The target was a PTS transporter subunit EIIB from Fusobacterium, and the chain shown may be a single domain of it. In bacteria, EIIB proteins pass phosphate along the chain that couples sugar uptake to sugar phosphorylation.

Target chain: MKDTEKRGRLSSFFKSFSDKIQGKEAPKKIDTSKMSDDDFCELVIKELGGFENLILVDSCITRLRIEVKETEKINSEKIEALGSEGIIKVGENRLQIIFGDKAALIEKHYNKIKKDIEERLHHHSK

The site had three parts. Helix residues F13, F14 and F17, with L10 in the loop before them, made a greasy, aromatic surface. Strand residues E85 to V90 offered I88 and exposed backbone. Charge lay all around: K6, R7, R9, R63 and K89 were basic, while E77, E80 and E85 were acidic. The binding effects and contacts reported here were computed from structure predictions; none was measured.

The binder was a 66-residue minibinder, mostly helical.

Starting design: QRLYERFFRSFLRKRAEGEGIIEEEEFDRFLRELLADGYTFDEIMRFFRDNPGLRVFYYYFRDYYQ

In silico complex, binder last:
């Protein structure tokens, strides 16, 4: 009754539940292969509640780490349709979104928007 | 009845109901329960990688343990 039986039992258990999920309509994937990086990132930010909903954004390896004003503005189904493996709540209004290689891309785009806005505000205040 | 089986049923039910945000404590508990049942970390990680819908666990724990 060795490691093989343990793995067989666990795999059989997961298979049973995976089969039950196949009987439900899965969220449709959005084909992002024809989107520019800017268009993709803008859509992700929109589905996170827009730029104004984002207080903090950074990335680490595969994770986009965010703090938001209102968690209920996050469209988790659309975020998963855009290629996220999942969204993890790590604190009040603090989330980590598993986005793989796209995490750094999204952070970079957010920072570009933030910088552009800050430069416009600084220019007008002078 | 294994504790990880109860968590996994709850996880799958929440996803089927459109609850897309998962508490971090549930991830940590799931890993701890699998380890306590005698699975190795490598066995658990391969299992997450190879099963669709579980890749969120794979990436979450892979980054944590690097």
């Amino acid at each position: 009754m060795k490691d093989t039986e343990k793995r067989g039992r666990l795999s059989s258990f997961f298979k049973s539940f995976s089969d039950k999920i196949q009987g439900k309509e899965a969220p449709k994937k959005i084909d992002t292969s024809k989107m520019s990086d800017d268009d993709f990132c803008e859509l992700v930010i929109k589905e996170l509640g827009g730029f104004e909903n984002l207080i903090l954004v950074d990335s680490c390896i595969t994770r986009l780490r965010i703090e938001v004003k209102e968690t209920e503005k996050i469209n988790s189904e659309k975020i998963e349709a855009l290629g996220s493996e999942g969204i993890i709540k790590v604190g009040e209004n603090r989330l980590q979104i598993i986005f793989g290689d796209k995490a750094a891309l999204i952070e970079k785009h957010y920072n570009k928007i933030k910088k552009d806005i800050e430069e416009r505000l600084h220019h007008h205040s002078k | 009845q294994r504790l990880y089986e109860r968590f996994f049923r709850s996880f799958l039910r929440k996803r089927a109901e459109g609850e897309g945000i998962i508490e971090e404590e549930e991830f940590d508990r799931f890993l701890r329960e699998l380890l306590a049942d005698g699975y190795t970390f490598d066995e658990i990680m391969r299992f997450f990688r190879d099963n669709p819908g579980l890749r969120v666990f794979y990436y979450y724990f892979r980054d944590y343990y690097q």

In its modelled complex, binder residues Y4, F8, L12, F30, L34 and F47 covered the target's greasy helix and L10. I22 paired backbone to backbone with target I87 and K89, and helix 4 lay near R63, E85 and I88. This was the first parent.

The first mutant carried E23->R, in the loop before helix 2, and Y60->R, on helix 4. Binding by this mutant was predicted to trail that of the parent, which was kept. In the parent, E23 packed against target K89, while Y60 packed on R63 and I88 and made a backbone hydrogen bond to R63. The mutant's pose was too uncertain to read new contacts. Both changes put positive charge near a basic target residue, so repulsion was a plausible reason.

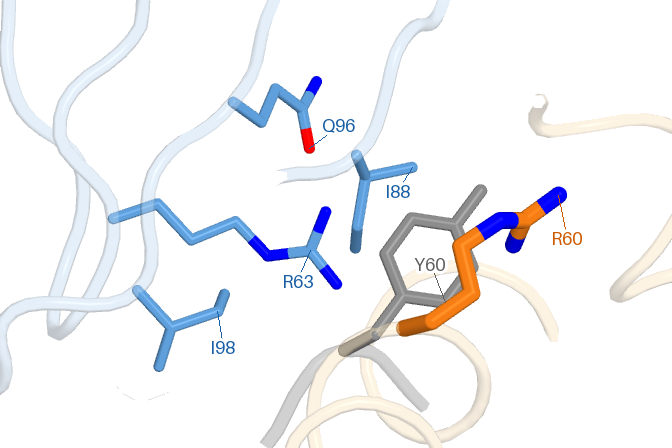
Close-up of Y60->R, with the old side chain gray, the new one orange and target residues R63, I88, Q96 and I98 blue. These views use one predicted model apiece and draw its polar contacts as dashes; only those that persist from model to model count as bonds in the text.

The next mutant paired L34->H, on helix 2, with V56->F, on helix 4. Its interface against the target was scored as likely much worse than the parent's, so the parent stood. L34 had packed on target L10, and V56 on E85, G86 and I88. No reliable pose showed where H34 and F56 went. A polar histidine probably suited greasy L10 less well than leucine did, but the pair could not show how much each change cost.

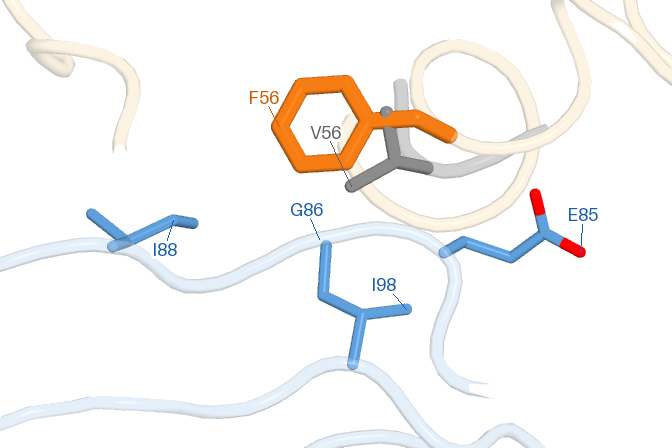
Close-up of V56->F, with target residues E85, G86, I88 and I98 drawn.

Then came R15->A, on helix 1, with D63->E, near the end of helix 4. In this binder, the pair was predicted to reduce binding, and the parent was unchanged. R15 had formed a salt bridge with target E80. D63 had formed one with R63, along with a hydrogen bond to T62 and packing on I61. The new contacts could not be trusted. Alanine has no charge to offer E80, which may have contributed; glutamate kept the charge at 63 on a longer side chain.

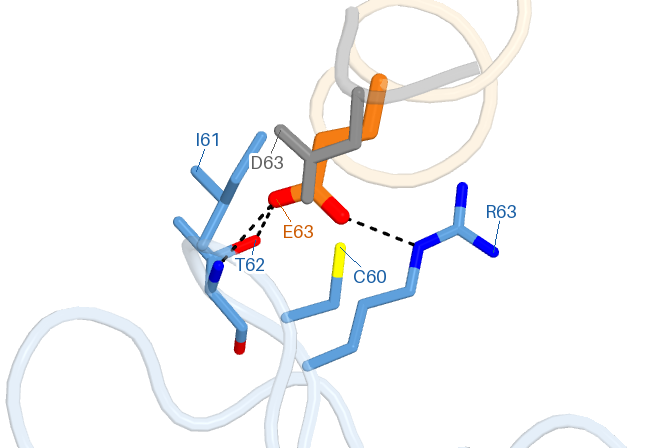
Close-up of D63->E, with target residues C60, I61, T62 and R63 drawn.

Another mutant combined Y4->A, on helix 1, with I22->D, in the loop before helix 2. Note on this pair: predicted binding went down sharply, and the parent stayed in place. Y4 had packed on target L10, while I22 had bonded through its backbone to I87 and K89. The model gave no dependable view of the replacements. Alanine offers much less surface to L10 than tyrosine does, a likely part of the loss, though I22->D could have mattered as much.

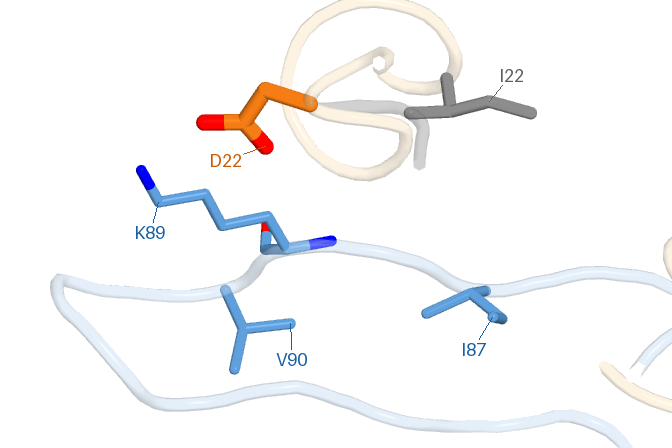
Close-up of I22->D, the variant laid onto the earlier design's pose, with target residues I87, K89 and V90 drawn.

The following mutant held R15->W, on helix 1, and P52->S, in the loop before helix 4. Binding by this mutant was predicted to trail that of the parent, so neither change was carried forward. R15 had its salt bridge to target E80, whereas P52 had only grazed S18. The mutant's pose was again unclear. Tryptophan is large but uncharged, so it could not replace the ionic contact, which probably hurt.

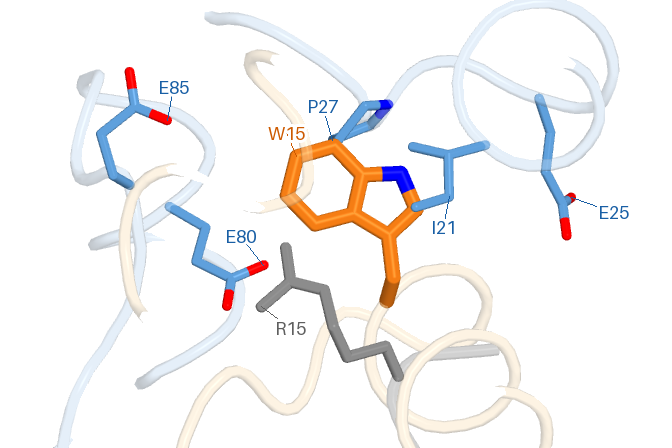
Close-up of R15->W, with target residues I21, E25, P27, E80 and E85 drawn.

A single change followed: E23->D, in the loop before helix 2. The mutant's interface against the target was scored as likely better than the parent's, and D23 joined the parent. The acid was kept but shortened, and its packing on target K89 thinned to a light touch. Elsewhere, Y4 now packed on F13, F11 on I21 and L12 on K20, while F27 lost I88 and E43 lost its packing on R7. The gain was isolated to this change, but the contacts did not clearly explain it.

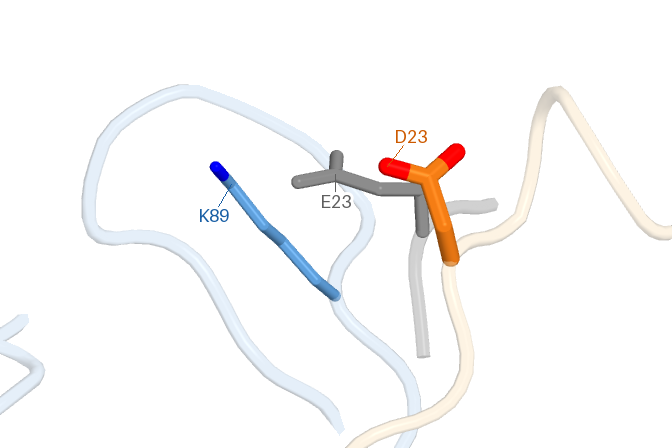
Close-up of E23->D, with target residue K89 drawn.

Next were N51->R, in the loop before helix 4, and D63->E, on helix 4. In this binder, the pair was predicted to reduce binding, and the parent held. N51 had packed on target F14 and S18; R51 only brushed S18. At 63, a hydrogen bond to T62 gave way to packing and a salt bridge with R63. Y4 also lost L10, and F11 lost I21. The thinner contact at 51 may have outweighed the new salt bridge, but the two effects could not be separated.

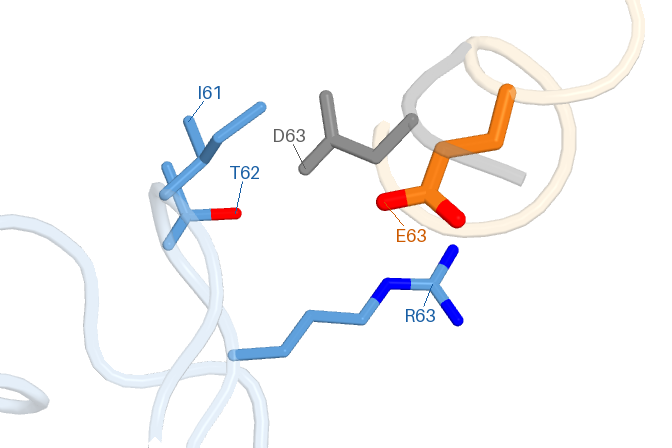
Close-up of D63->E, with target residues I61, T62 and R63 drawn.

The next mutant joined G53->P, at the loop leading into helix 4, to D63->E. Note on this pair: predicted binding went down, and the parent was retained. G53 had made backbone hydrogen bonds to target S18 and Q22; P53 packed on F14 instead. E63 kept the hydrogen bond to T62, packed on I61 and T62, and gained a salt bridge with R63. F8 lost F17, and F11 lost I21. Losing polar contacts at 53 was one possible reason, with the share of each change unknown.

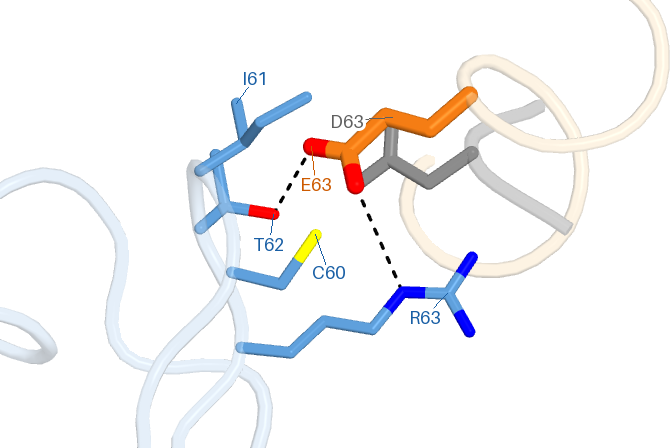
Close-up of D63->E, with target residues C60, I61, T62 and R63 drawn.

Another mutant brought G20->I, in the loop after helix 1, together with P52->R, in the loop before helix 4. Binding by this mutant was predicted to trail that of the parent by a wide margin, and the parent went on unchanged. G20 had scarcely met target S76 and I87, whereas I20 packed on S76, E77 and E80. Residue 52 packed on Q22 before and after. Meanwhile Y4 lost L10, R15 lost a hydrogen bond to the backbone of I21, and G18 lost its backbone bond to S76. Those losses may have contributed, but the contacts at the changed positions did not explain so large a drop.

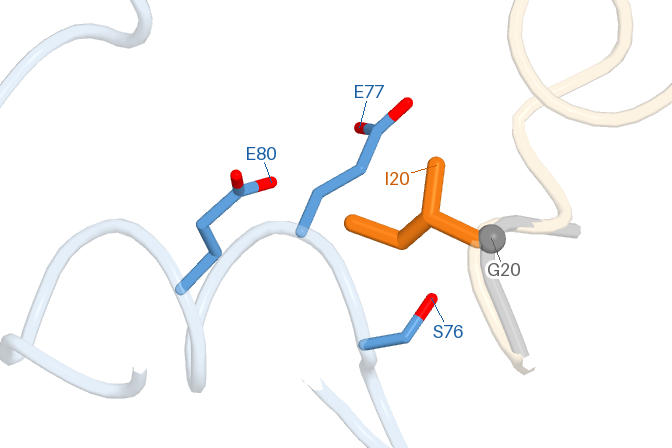
Close-up of G20->I, with target residues S76, E77 and E80 drawn.

Helix 4 then took two changes, L54->F and Y60->M. The mutant's interface against the target was scored as likely worse than the parent's, so both were dropped. F54 reached further than L54, adding target F17 and S18 to F14. M60 kept the backbone hydrogen bond to R63 and the packing on I88, but lost packing on R63 and V90. Replacing an aromatic, partly polar tyrosine with methionine may have weakened that corner; extra contact at 54 did not rescue the pair.

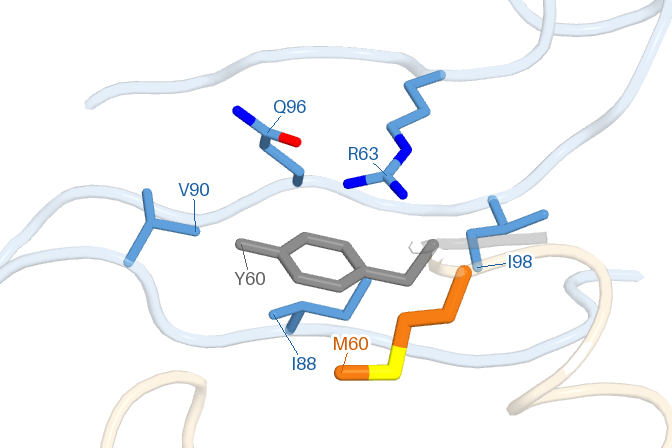
Close-up of Y60->M, with target residues R63, I88, V90, Q96 and I98 drawn.

The following mutant carried F27->I, on helix 2, and N51->R, in the loop before helix 4. In this binder, the pair was predicted to boost binding, and both changes entered the parent. F27 had held no steady target contact; I27 packed on I88. R51 kept N51's packing on F14 and S18 and added a hydrogen bond to S11. G53 lost its backbone bonds to S18 and Q22, though P52 gained one to S18. Greasy contact between I27 and I88 was a likely help, but credit could not be divided between the two.

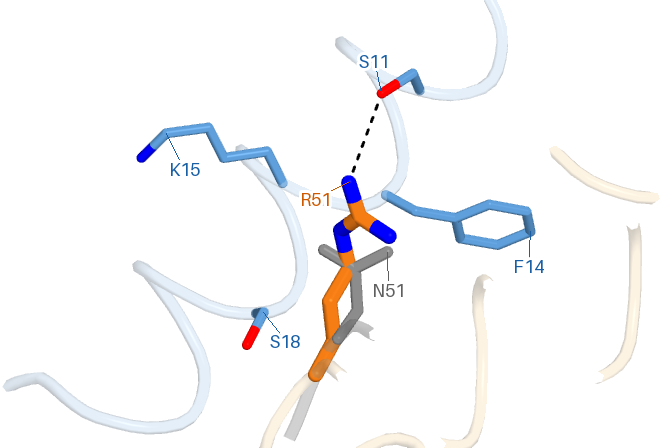
Close-up of N51->R, with target residues S11, F14, K15 and S18 drawn.

Two charge reversals came next: E43->K, on helix 3, and R51->E, in the loop before helix 4. Note on this pair: predicted binding went down sharply, and the parent was left as it was. E43 had a salt bridge with target R7; K43 turned to D3 instead. R51 had bonded to S11 and packed on F14 and S18, while E51 made only faint contact there and near K15. Swapping an acid for a base beside R7 probably hurt, though the loosened contact at 51 was an equally fair suspect.

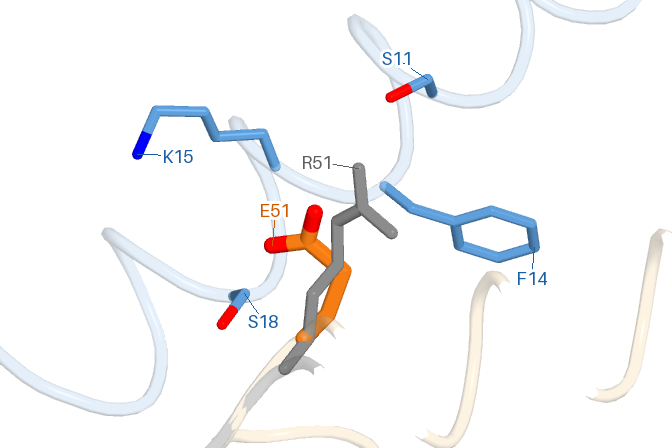
Close-up of R51->E, with target residues S11, F14, K15 and S18 drawn.

Then Y39->Q, in the loop before helix 3, was tried with E43->A, on helix 3. Binding by this mutant was predicted to trail that of the parent by a wide margin, and the parent remained. Y39 had hydrogen-bonded to the backbone of target K6 and packed on K6, R7 and L10; Q39 kept only L10. E43 lost its salt bridge with R7, and A43 found no steady contact. The aromatic surface and the charge vanished together, a likely reason for the drop, with neither loss isolated.

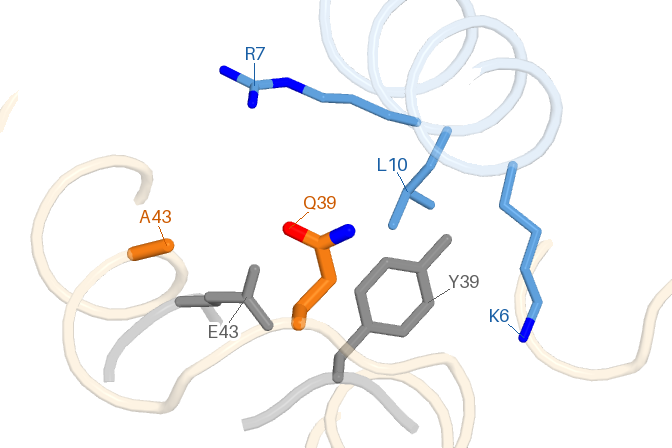
Close-up of Y39->Q and E43->A, with target residues K6, R7 and L10 drawn.

The next mutant held E5->Y, on helix 1, and Y59->F, on helix 4. Its interface against the target was scored as likely about equal to the parent's, and the parent was kept. E5 had a salt bridge with target R9 and packed on F13; Y5 gave up the charge but packed on F13 and F17. F59 kept Y59's packing on E85 and I98. Added aromatic contact may have offset the lost salt bridge, while Y59's hydroxyl appeared to matter little.

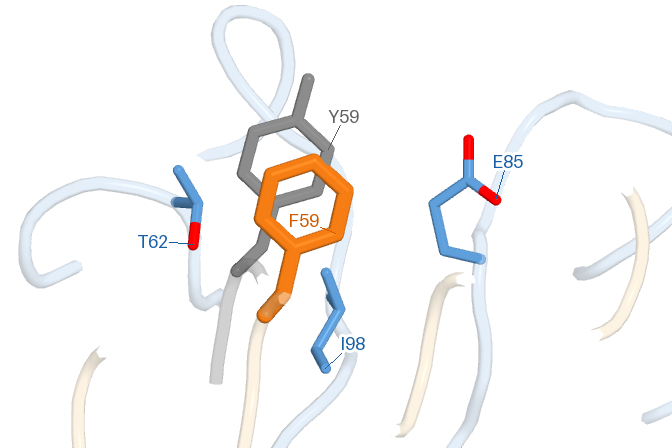
Close-up of Y59->F, with target residues T62, E85 and I98 drawn.

Another mutant paired I22->Y, in the loop before helix 2, with Y60->F, on helix 4. In this binder, the pair was predicted to reduce binding, and neither change was kept. Y22 preserved the backbone pairing with target I87 and K89 and the packing on I88. F60 kept its backbone bond to R63 and its packing on R63 and I88, and added V90 and Q96. Farther off, L12 lost I21 and R51 lost its hydrogen bond to S11. The local contacts looked as good as before, so they did not explain the result.

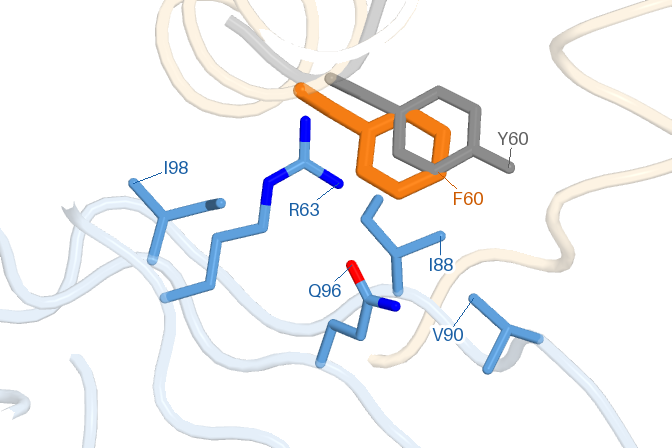
Close-up of Y60->F, with target residues R63, I88, V90, Q96 and I98 drawn.

The following mutant combined G20->I, in the loop after helix 1, with Y60->Q, on helix 4. Note on this pair: predicted binding went up, and both changes passed to the parent. I20 replaced G20's backbone bond to target S76 with packing on S76 and E80. Q60 gave up the packing on R63 and I88 but hydrogen-bonded to R63 through its side chain. The whole pose shifted, bringing E24 onto I88 and V56 into backbone pairing with E85. An uncharged polar group beside R63 was a plausible benefit, though the shift blurred any single cause.

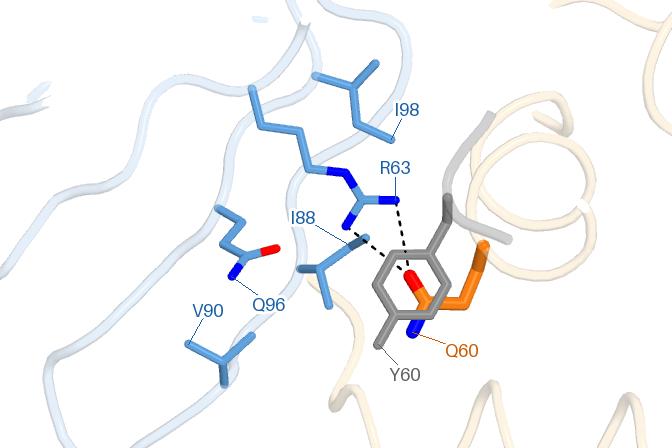
Close-up of Y60->Q, with target residues R63, I88, V90, Q96 and I98 drawn.

Then came E43->P, on helix 3, with D63->S, on helix 4. Binding by this mutant was predicted to surpass that of the parent, and it took the parent's place. E43 had packed on target R7; P43 packed on G8, R9 and L10. S63 gave up D63's salt bridge and only skimmed R63. Y4 moved from F13 to F14, and R15 gained a hydrogen bond to the backbone of E25. Broader nonpolar contact at 43 may have outweighed the lost charge at 63, but the two changes were never separated.

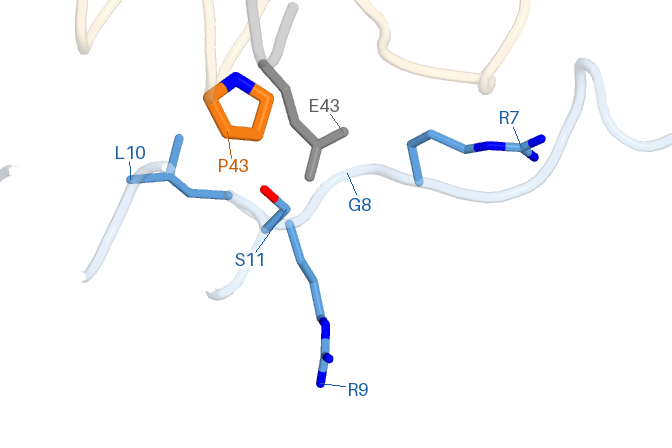
Close-up of E43->P, with target residues R7, G8, R9, L10 and S11 drawn.

This last mutant was the best of the series, predicted to bind far better than the starting design. It differed by G20->I, E23->D, F27->I, E43->P, N51->R, Y60->Q and D63->S.

Final design: QRLYERFFRSFLRKRAEGEIIIDEEEIDRFLRELLADGYTFDPIMRFFRDRPGLRVFYYQFRSYYQ

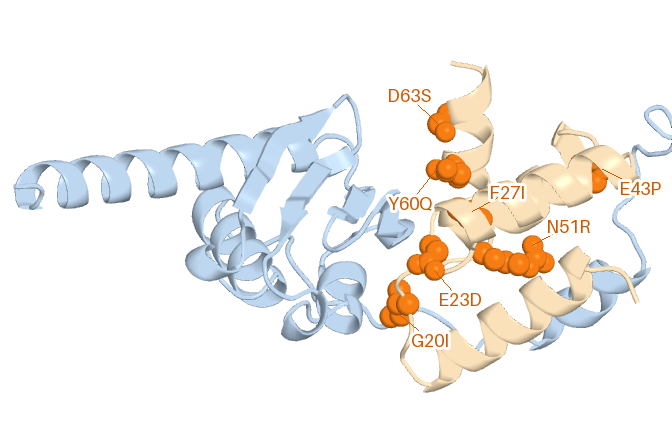
The whole final complex, with the target pale blue, the binder pale orange and the side chains that differ from the start shown as orange spheres.

Taken together, the predictions favored a binder that covered the target's greasy helix, paired with its strand and matched its charges. Against L10, F13, F14 and F17, the final design used Y4, F8, L12, F30, L34 and F47. This surface appeared to want large greasy or aromatic side chains: mutants with Y4->A, L34->H or Y39->Q all fell sharply, though each had a partner change. At the strand, I22 was best left alone, since aspartate and tyrosine both came with losses, and its backbone pairing with I87 and K89 lasted into the final model.

Charge needed more care. R15 faced E80, and neither alanine nor tryptophan served in its place. Beside K89, a short acid at 23 was favored, the only gain tied to a single change; arginine there belonged to a losing pair. Near R63, glutamine at 60 appeared in a winning pair, while arginine, methionine and phenylalanine appeared in losing ones. Glutamate at 63 lost in every pairing despite sometimes gaining a salt bridge, whereas serine sat in a winning pair, so more charge there was not clearly better. At 43, proline was favored over lysine or alanine, again with partners involved.

Some positions depended on company. R51 and I20 each appeared in both losing and winning pairs, so neither was good or bad by itself. The predictions advised against adding positive charge beside R7, R63 or K89, trimming the greasy contacts, or counting a new contact as a gain without checking what the rest of the interface gave up.